User: How can a nanobody grip a helical surface where greasy side chains, which gain from burial, lie among charged ones that prefer water? The target is the bacterial ribonuclease VapC.

Target sequence: MIVVDSYGWIEYFADGPLSDKYQKYITNPEDILTPVIVVYEVYKKVKRERGEKAALVVLAHINQTNIVPLDETLAVKAADVALEFKLPMADAIVYATAIVKNCKVATSDPHFKKLPHVIFVE

Starting nanobody: QLQLVESGGGLVQAGGSMRLSCAASGSIDKYLMGWHRQAPGKQRELVAAILDDITVYDDSVKGRFTISRDNTKNTVYLQMNSLKVEDTAVYYCARYEPGSFEGALYWGQGTQVTVSS

Backbone model:
């Protein structure tokens, strides 16, 4: 099981410079945990830049993964990690999901680079 | 290899209704399924798509067409109401695949819908 952040999903779908590096973590969607905040961020960005039909195609791909809702337990954990590691709210929810589910985050976000439970993709 | 077979097309008067069916030879669960259409001399265009409970429609069919699915029968439906002559086309069922914004698609052979005035 692995968490992929919003940047990783966008990079993969847009065939960006790091797409090949993210592909090995995305090839088995049943092995991916996706915090619902990632669904929000990816859908919003794709809809803004490419329109509703493209956003639904992307949403369909992400919905083949294991969607993790933001419940009270996860929200409290996210608040704790945000305070401890000085993470923005969305990053803290992503990181807390990986901690609670005992897995890693694949990310290129510098906020995560030195943290445990992280696969830094560069 | 996934096979998609459309049925239910035919001739209908403007203002009428028609229901298309698409039988898949494999699972459609958790896949984005869609209906496309191709009018004479035009490119194939998306009409409607469904993923679980989430649907999208082309603006020209909103409020008139309804896409639905039955996962136990591996079947997708398109209920078309208030049909217009402009809806005349070959209608294709599709399954989207991961990997791009347009996706690699499996296509059916199509079913003709003709709306007479």
């Amino acid at each position: 099981m692995i968490v992929v952040d919003s940047y990783g999903w966008i990079e993969y779908f847009a065939d960006g410079p790091l797409s090949d590096k993210y592909q090995k973590y995305i090839t088995n969607p049943e092995d991916i945990l996706t915090p619902v905040i990632v669904v929000y961020e990816v859908y919003k960005k794709v809809k803004r830049e490419r329109g509703e039909k493209a956003a639904l195609v992307v949403l369909a791909h992400i919905n083949q993964t294991n969607i993790v809702p933001l419940d009270e337990t996860l929200a409290v954990k996210a608040a704790d990690v945000a305070l401890e590691f000085k993470l923005p709210m969305a990053d803290a929810i992503v990181y807390a999901t990986a901690i609670v589910k005992n897995c890693k985050v694949a990310t290129s976000d510098p906020h995560f680079k030195k943290l445990p439970h992280v696969i830094f993709v560069e | 290899q996934l096979q998609l077979v459309e049925s239910g097309g035919g001739l209908v008067q403007a203002g009428g209704s028609m229901r298309l069916s698409c039988a898949a030879s494999g699972s459609i669960d958790k896949y984005l399924m869609g209906w496309h259409r191709q009018a004479p001399g035009k490119q194939r265009e998306l009409v409607a798509a469904i993923l679980d409970d989430i649907t999208v429609y082309d603006d020209s069919v909103k409020g008139r067409f309804t896409i639905s699915r039955d996962n136990t029968k591996n079947t997708v439906y398109l209920q078309m109401n208030s049909l217009k002559v402009e809806d005349t086309a070959v209608y294709y069922c599709a399954r989207y695949e991961p990997g791009s914004f347009e996706g690699a698609l499996y296509w059916g052979q199509g079913t003709q819908v003709t709306v007479s005035s």

Model: It has to cover nonpolar surface while leaving charges either paired or solvated. Every structure and outcome here is computed, and none is measured. Numbering runs sequentially along each chain, without an antibody scheme. Each variant is made from, and compared with, the best design so far, called the template.

User: What does p.Glu97Arg do in CDR3?

Model: The backbone of binder Glu97 hydrogen-bonds to target His61. With arginine, predicted affinity falls, and the nanobody cannot be placed reliably. Arginine has the same backbone, so that bond alone does not explain the loss; the charge reversal may disturb the loop.

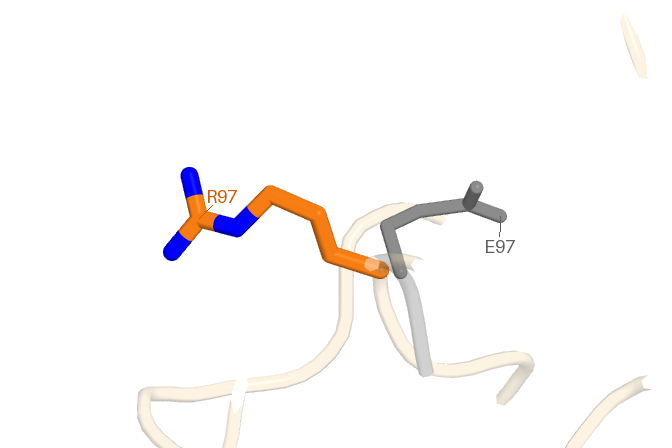
The p.Glu97Arg replacement is overlaid on the template's pose, with the old side chain gray, the new one orange and target residues, blue in close-ups, too distant to draw. Throughout, dashed lines are the polar contacts of just the one model drawn; the discussion ignores those that don't recur across predictions.

User: And p.Tyr31Asp in CDR1?

Model: Binder Tyr31 has no persistent target contact. Predicted affinity is about the same, so the template stays. Aspartate finds no partner either, and the backbone hydrogen bond from binder Lys30 to target Gln64 disappears, suggesting that it contributes little.

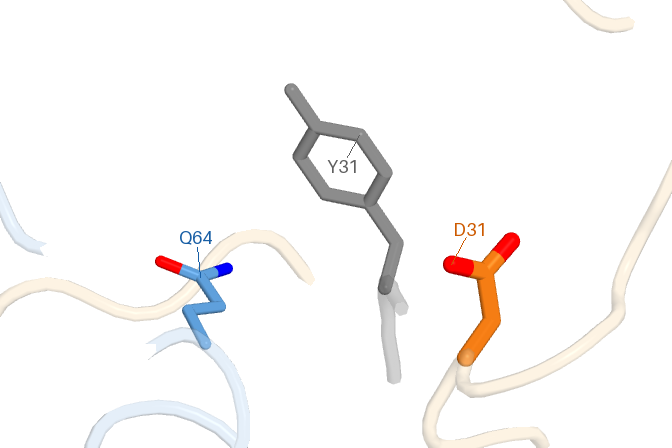
The p.Tyr31Asp replacement is shown with target Gln64.

User: What about that lysine itself, with p.Lys30Ser?

Model: In the template, its backbone bonds to target Gln64. The replacement is computed to be neutral and is not kept. Serine only grazes target Ala60 and Gln64, again suggesting a dispensable bond.

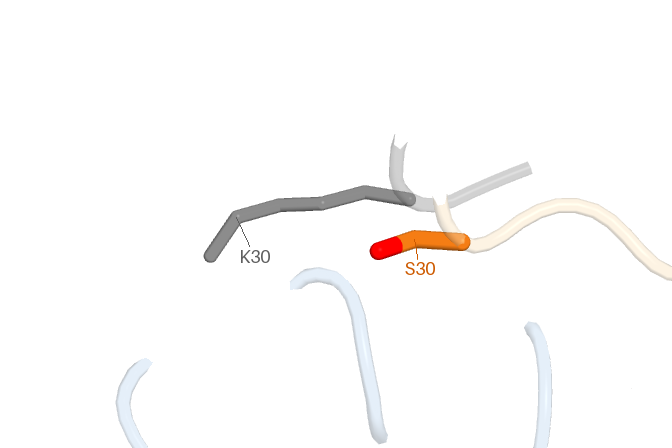
The p.Lys30Ser replacement is shown with no target residue near enough to draw.

User: How does p.Phe101Gln fare?

Model: Binder Phe101, in CDR3, nestles against target Phe13, Val46, Arg50 and Val58. The variant is predicted to bind more weakly. No dependable binding arrangement emerges, plausibly because a polar amide is a poor substitute for a broad ring in this largely nonpolar pocket.

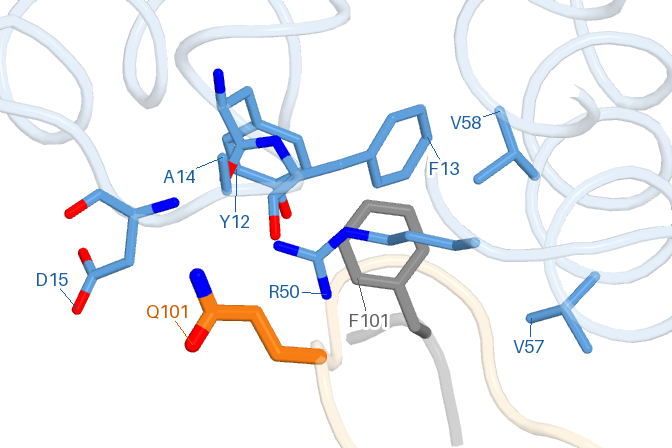
The p.Phe101Gln replacement is overlaid on the template's pose near target Phe13, Arg50 and Val58.

User: What happens with p.Tyr31Trp and p.Leu32Val together?

Model: In CDR1, Tyr31 lacks a steady partner, while Leu32 rests on target Val57. Predicted affinity hardly moves, and neither replacement is retained. Tryptophan makes no lasting contact and valine lies against target Ala60, so one small hydrophobic contact may simply replace another.

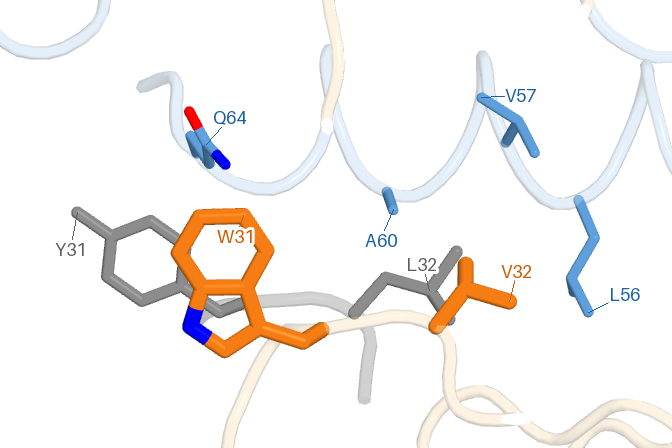
The p.Tyr31Trp and p.Leu32Val replacements appear with target Leu56, Val57, Ala60 and Gln64.

User: And p.Lys30Tyr, p.Leu51Ile and p.Phe101Tyr?

Model: Binder Lys30 bonds to target Gln64, CDR2 Leu51 covers target Leu59 and Ala60, and binder Phe101 occupies its pocket. The combination is disfavored by the calculation. Its placement is too uncertain to assign contacts. Burying a hydroxyl at position 101 could be costly, but no replacement can be singled out.

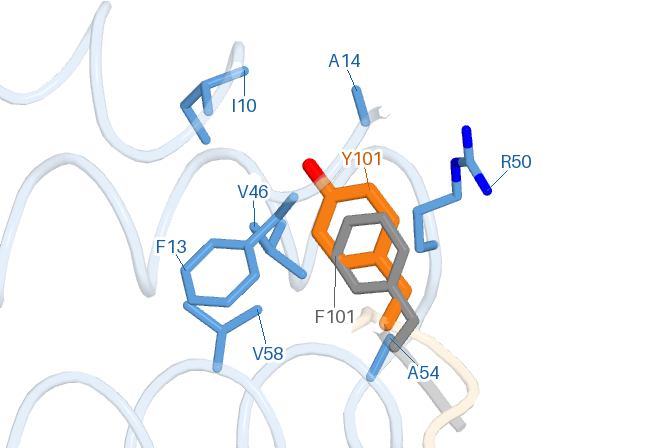
The p.Phe101Tyr replacement is shown among target Phe13, Ala14, Val46, Arg50 and Val58.

User: What does p.Glu102Asp change?

Model: Glu102, in CDR3, has no consistent target partner in this template. Predicted affinity is essentially unchanged, and glutamate stays. Aspartate keeps the charge on a shorter side chain and is also unpaired, which probably explains the indifference.

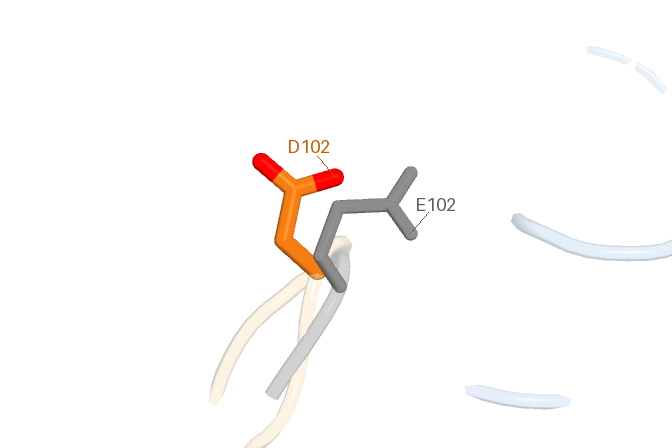
The p.Glu102Asp replacement is shown with no target residue within drawing range.

User: What about p.Gly99Tyr with p.Phe101Leu?

Model: Binder Gly99 brushes target Tyr12 and His61, while binder Phe101 sits in the pocket by target Phe13. The modelled interface deteriorates, leaving no trustworthy pose. Tyrosine might crowd the loop, or leucine might underfill the pocket. The starting design remains the template.

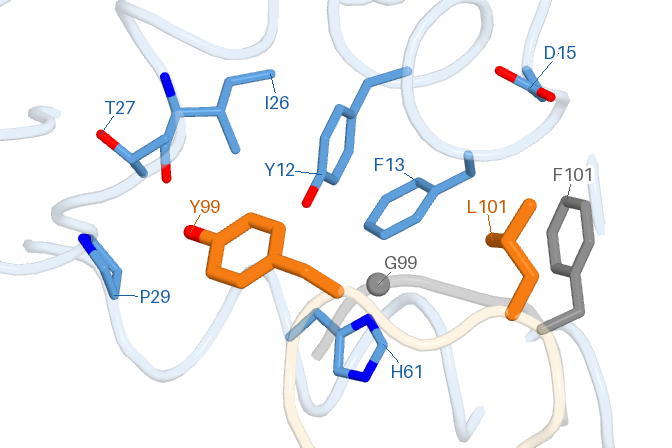
The p.Gly99Tyr and p.Phe101Leu replacements are overlaid on the template's pose near target Tyr12, Phe13 and His61.

User: How do p.Ile54Leu and p.Thr55Met fare in CDR2?

Model: Binder Ile54 leans on target Leu56, and binder Thr55 has no stable contact. Predicted affinity rises, and this variant becomes the template. Leu54 still meets target Leu56, while Met55 skims target Glu52. Binder Leu51 now also reaches target Leu56, and binder Lys30 loses its backbone bond. Better hydrophobic packing is a plausible cause, though neither replacement is isolated.

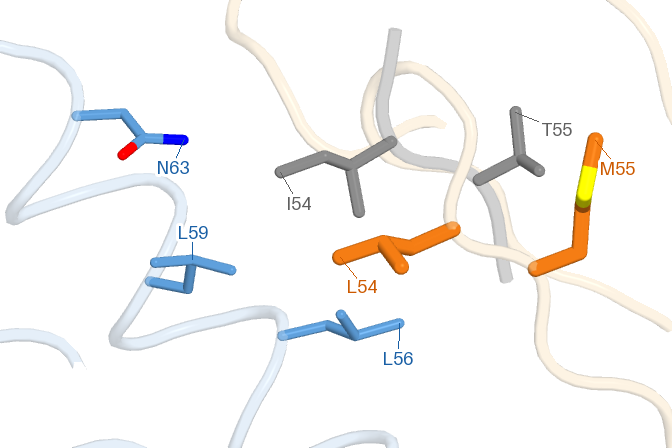
The p.Ile54Leu and p.Thr55Met replacements appear with target Leu56, Leu59 and Asn63.

User: And p.Gly103Arg?

Model: Gly103, in CDR3, lightly touches target Val57. Arginine is computed to be unfavorable, so glycine stays. The variant has no well-defined position on the target; a long, charged side chain may fit badly beside that nonpolar valine.

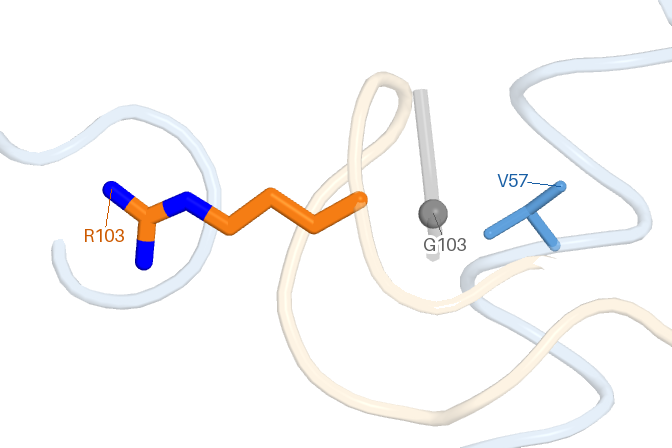
The p.Gly103Arg replacement is overlaid on the template's pose beside target Val57.

User: What does p.Leu32Val do alone?

Model: Binder Leu32 now lies against target Leu56 and Val57. The modelled interface is about as good as before, and leucine stays. Valine keeps both contacts, suggesting that either aliphatic side chain covers this patch adequately.

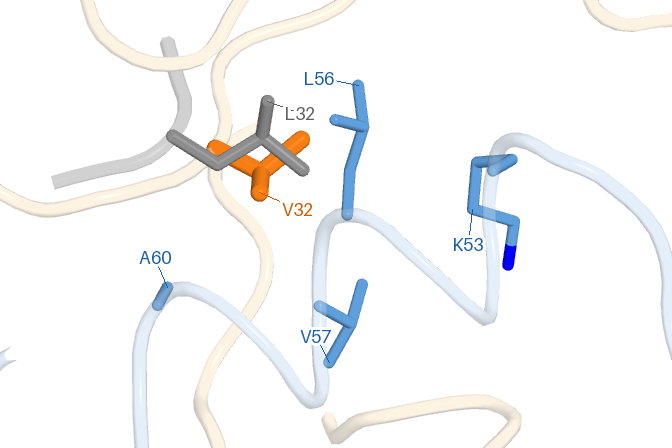
The p.Leu32Val replacement is shown with target Lys53, Leu56, Val57 and Ala60.

User: What about p.Ser100Gly?

Model: Ser100, in CDR3, makes glancing contact with target Phe13 and Val57. The variant is predicted to bind much more tightly and becomes the template. Glycine grazes the same residues plus target Val58, too small a difference to explain the gain. Having no side chain, it may let the loop sit closer or bend in a way that seats the neighboring Phe101 better.

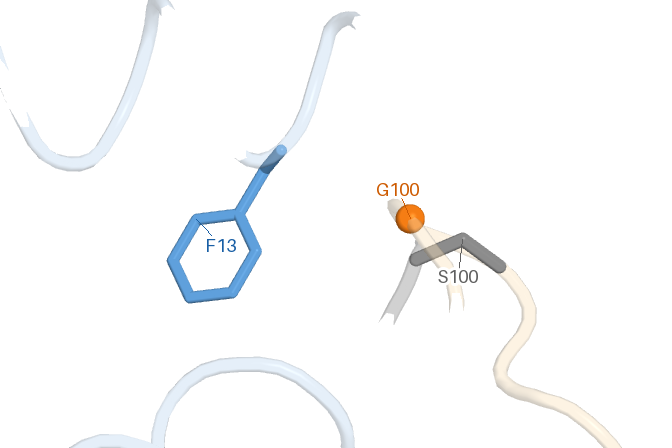
The p.Ser100Gly replacement is shown beside target Phe13.

User: How about p.Leu32Phe, p.Leu54Thr and p.Glu102Lys?

Model: Binder Leu32 contacts target Leu56 and Val57, and binder Leu54 shares that target leucine. In this template, binder Glu102 forms a salt bridge with target Lys53. Predicted affinity falls sharply, and no credible pose remains. Crowding by phenylalanine, lost packing with threonine and repulsion between lysines could each contribute.

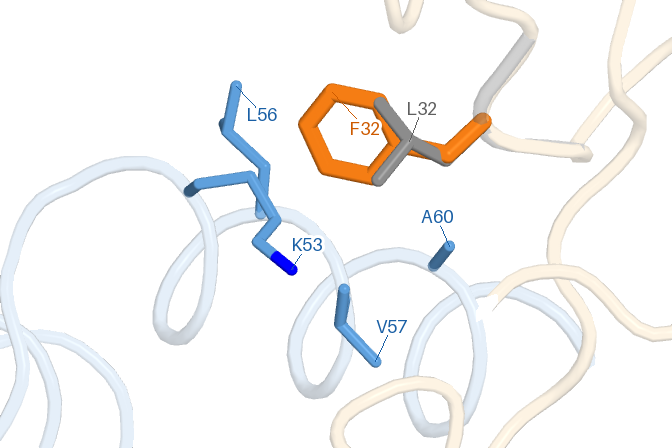
The p.Leu32Phe replacement is overlaid on the template's pose near target Lys53, Leu56, Val57 and Ala60.

User: And p.Tyr31Ser with p.Gly100Ile?

Model: Binder Tyr31 now just reaches target Gln64, while binder Gly100 skims target Phe13, Val57 and Val58. The pair is strongly disfavored by the calculation, and its contacts cannot be assigned reliably. Since position 31 tolerates other replacements, the bulky, branched isoleucine is the likelier cause, though it is not tested alone.

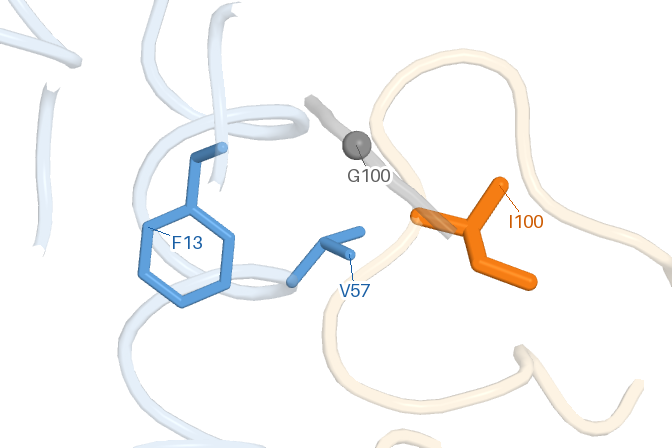
The p.Gly100Ile replacement is shown with target Phe13 and Val57.

User: What happens with p.Lys30Arg and p.Gly100Ser?

Model: Binder Lys30 brushes target Ala60, Asn63 and Gln64, and binder Gly100 lightly meets target Phe13, Val57 and Val58. This variant is predicted to bind far more weakly. Arginine gains a hydrogen bond to the backbone of target Asn63, while serine no longer reaches target Val58. Restoring serine undoes the earlier favorable replacement and probably drives the loss, although arginine's own effect is unknown.

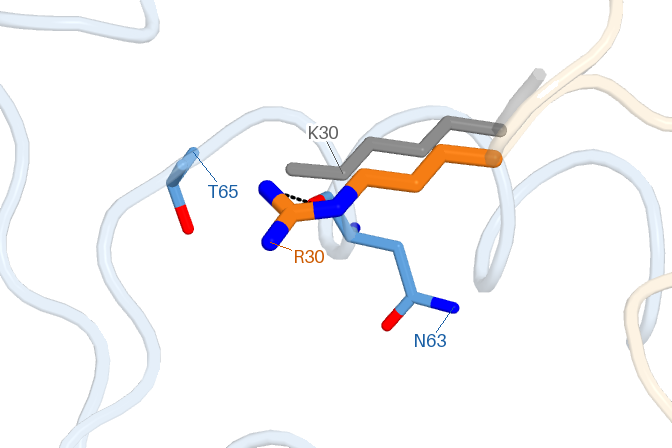
The p.Lys30Arg replacement is shown with target Asn63 and Thr65.

User: What do p.Leu54Met and p.Phe101Met do?

Model: Binder Leu54 rests on target Leu56, and binder Phe101 now contacts target Phe13, Ala14, Val46, Arg50 and Val58. The modelled interface deteriorates markedly. Met54 touches target Leu56 and Leu59, but Met101 misses both target valines, and binder Glu102 loses its salt bridge. A flexible chain seems to fill the pocket less fully than the ring, though Met54 may share responsibility.

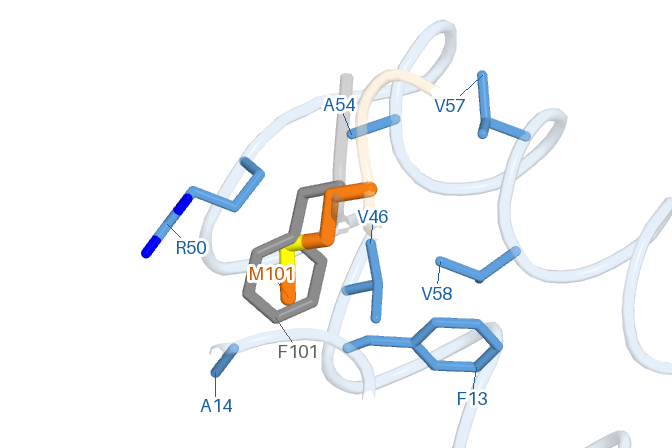
The p.Phe101Met replacement is shown among target Phe13, Ala14, Val46, Arg50 and Val58.

User: What about p.Tyr96Asp, p.Phe101Ile and p.Glu102Tyr?

Model: In CDR3, Tyr96 covers target Val57, Phe101 fills the pocket, and Glu102 pairs with target Lys53. The set is computed to be highly unfavorable, so the template stands. No convincing pose emerges, perhaps because two aromatic contacts and a charge pair are disrupted at once.

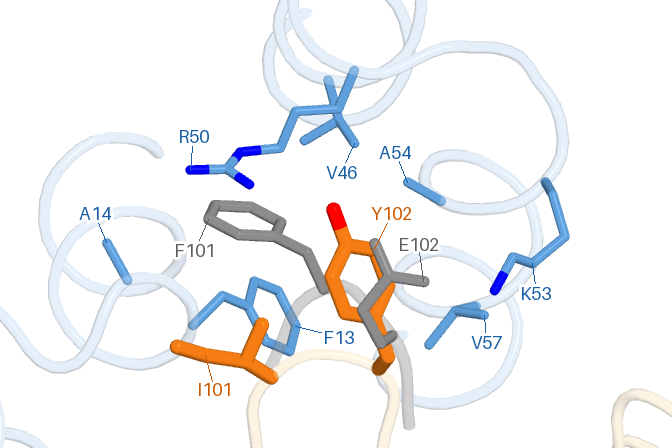
The p.Phe101Ile and p.Glu102Tyr replacements are overlaid on the template's pose near target Phe13, Val46, Arg50 and Lys53.

User: And p.Asp29Ser, p.Met55Thr and p.Val56Leu?

Model: Asp29, in CDR1, has no steady partner. In CDR2, Met55 grazes target Glu52 and Leu56, while Val56 sits against target Glu52, Lys53 and Leu56. The modelled interface improves, and all three replacements enter the template. Ser29 remains unengaged, Thr55 brushes target Glu52, and the new binder leucine keeps valine's partners. Its extra carbon may cover them better, but the individual contributions are unresolved.

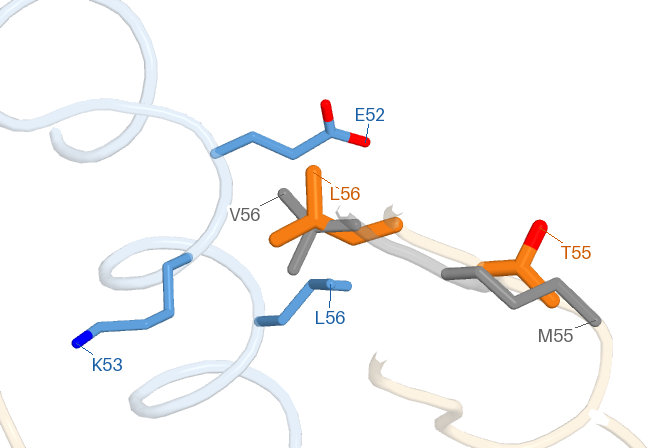
The p.Val56Leu and p.Met55Thr replacements appear with target Glu52, Lys53 and Leu56.

User: Which design is best overall?

Model: It is this template, carrying p.Asp29Ser, p.Ile54Leu, p.Val56Leu and p.Ser100Gly, with threonine restored at position 55. It is predicted to bind much more tightly than the start, although confidence in its modelled interface is only moderate.

Final nanobody: QLQLVESGGGLVQAGGSMRLSCAASGSISKYLMGWHRQAPGKQRELVAAILDDLTLYDDSVKGRFTISRDNTKNTVYLQMNSLKVEDTAVYYCARYEPGGFEGALYWGQGTQVTVSS

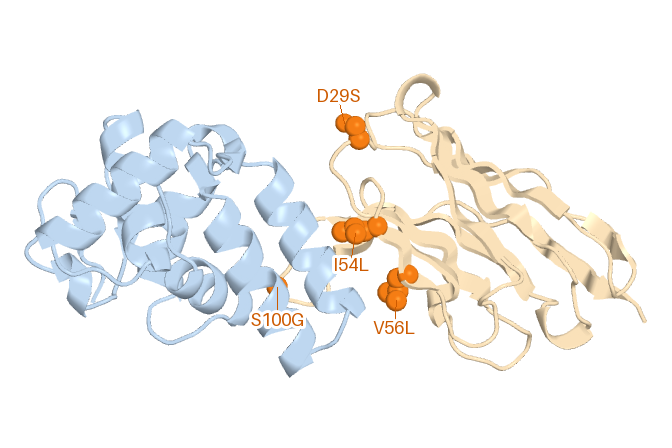
The whole final complex is shown with the target pale blue, the binder pale orange and side chains that differ from the start as orange spheres.

User: What does this target want from a binder?

Model: The predictions favor phenylalanine at binder position 101, in the pocket formed by target Phe13, Ala14, Val46, Arg50 and Val58. Beside it they favor glycine at 100, the clearest gain from a single replacement.

They also favor aliphatic side chains along the target helix from Glu52 to Ala60, supplied by binder leucines 32, 51, 54 and 56, with valine tolerated at 32. In the final model, binder Tyr96 and Pro98 cover target Val57 and His61 respectively, and framework Leu46 meets target Lys53. Binder Glu102 pairs with that lysine, and binder Asp52 hydrogen-bonds to target Asn63, though the worth of these contacts is not isolated. Binder positions 30 and 31 appear permissive.

The predictions argue against arginine at binder position 97 or 103, against serine or a bulky side chain at 100, and against giving up Phe101: every variant lacking it is computed to be unfavorable, although only glutamine is examined alone.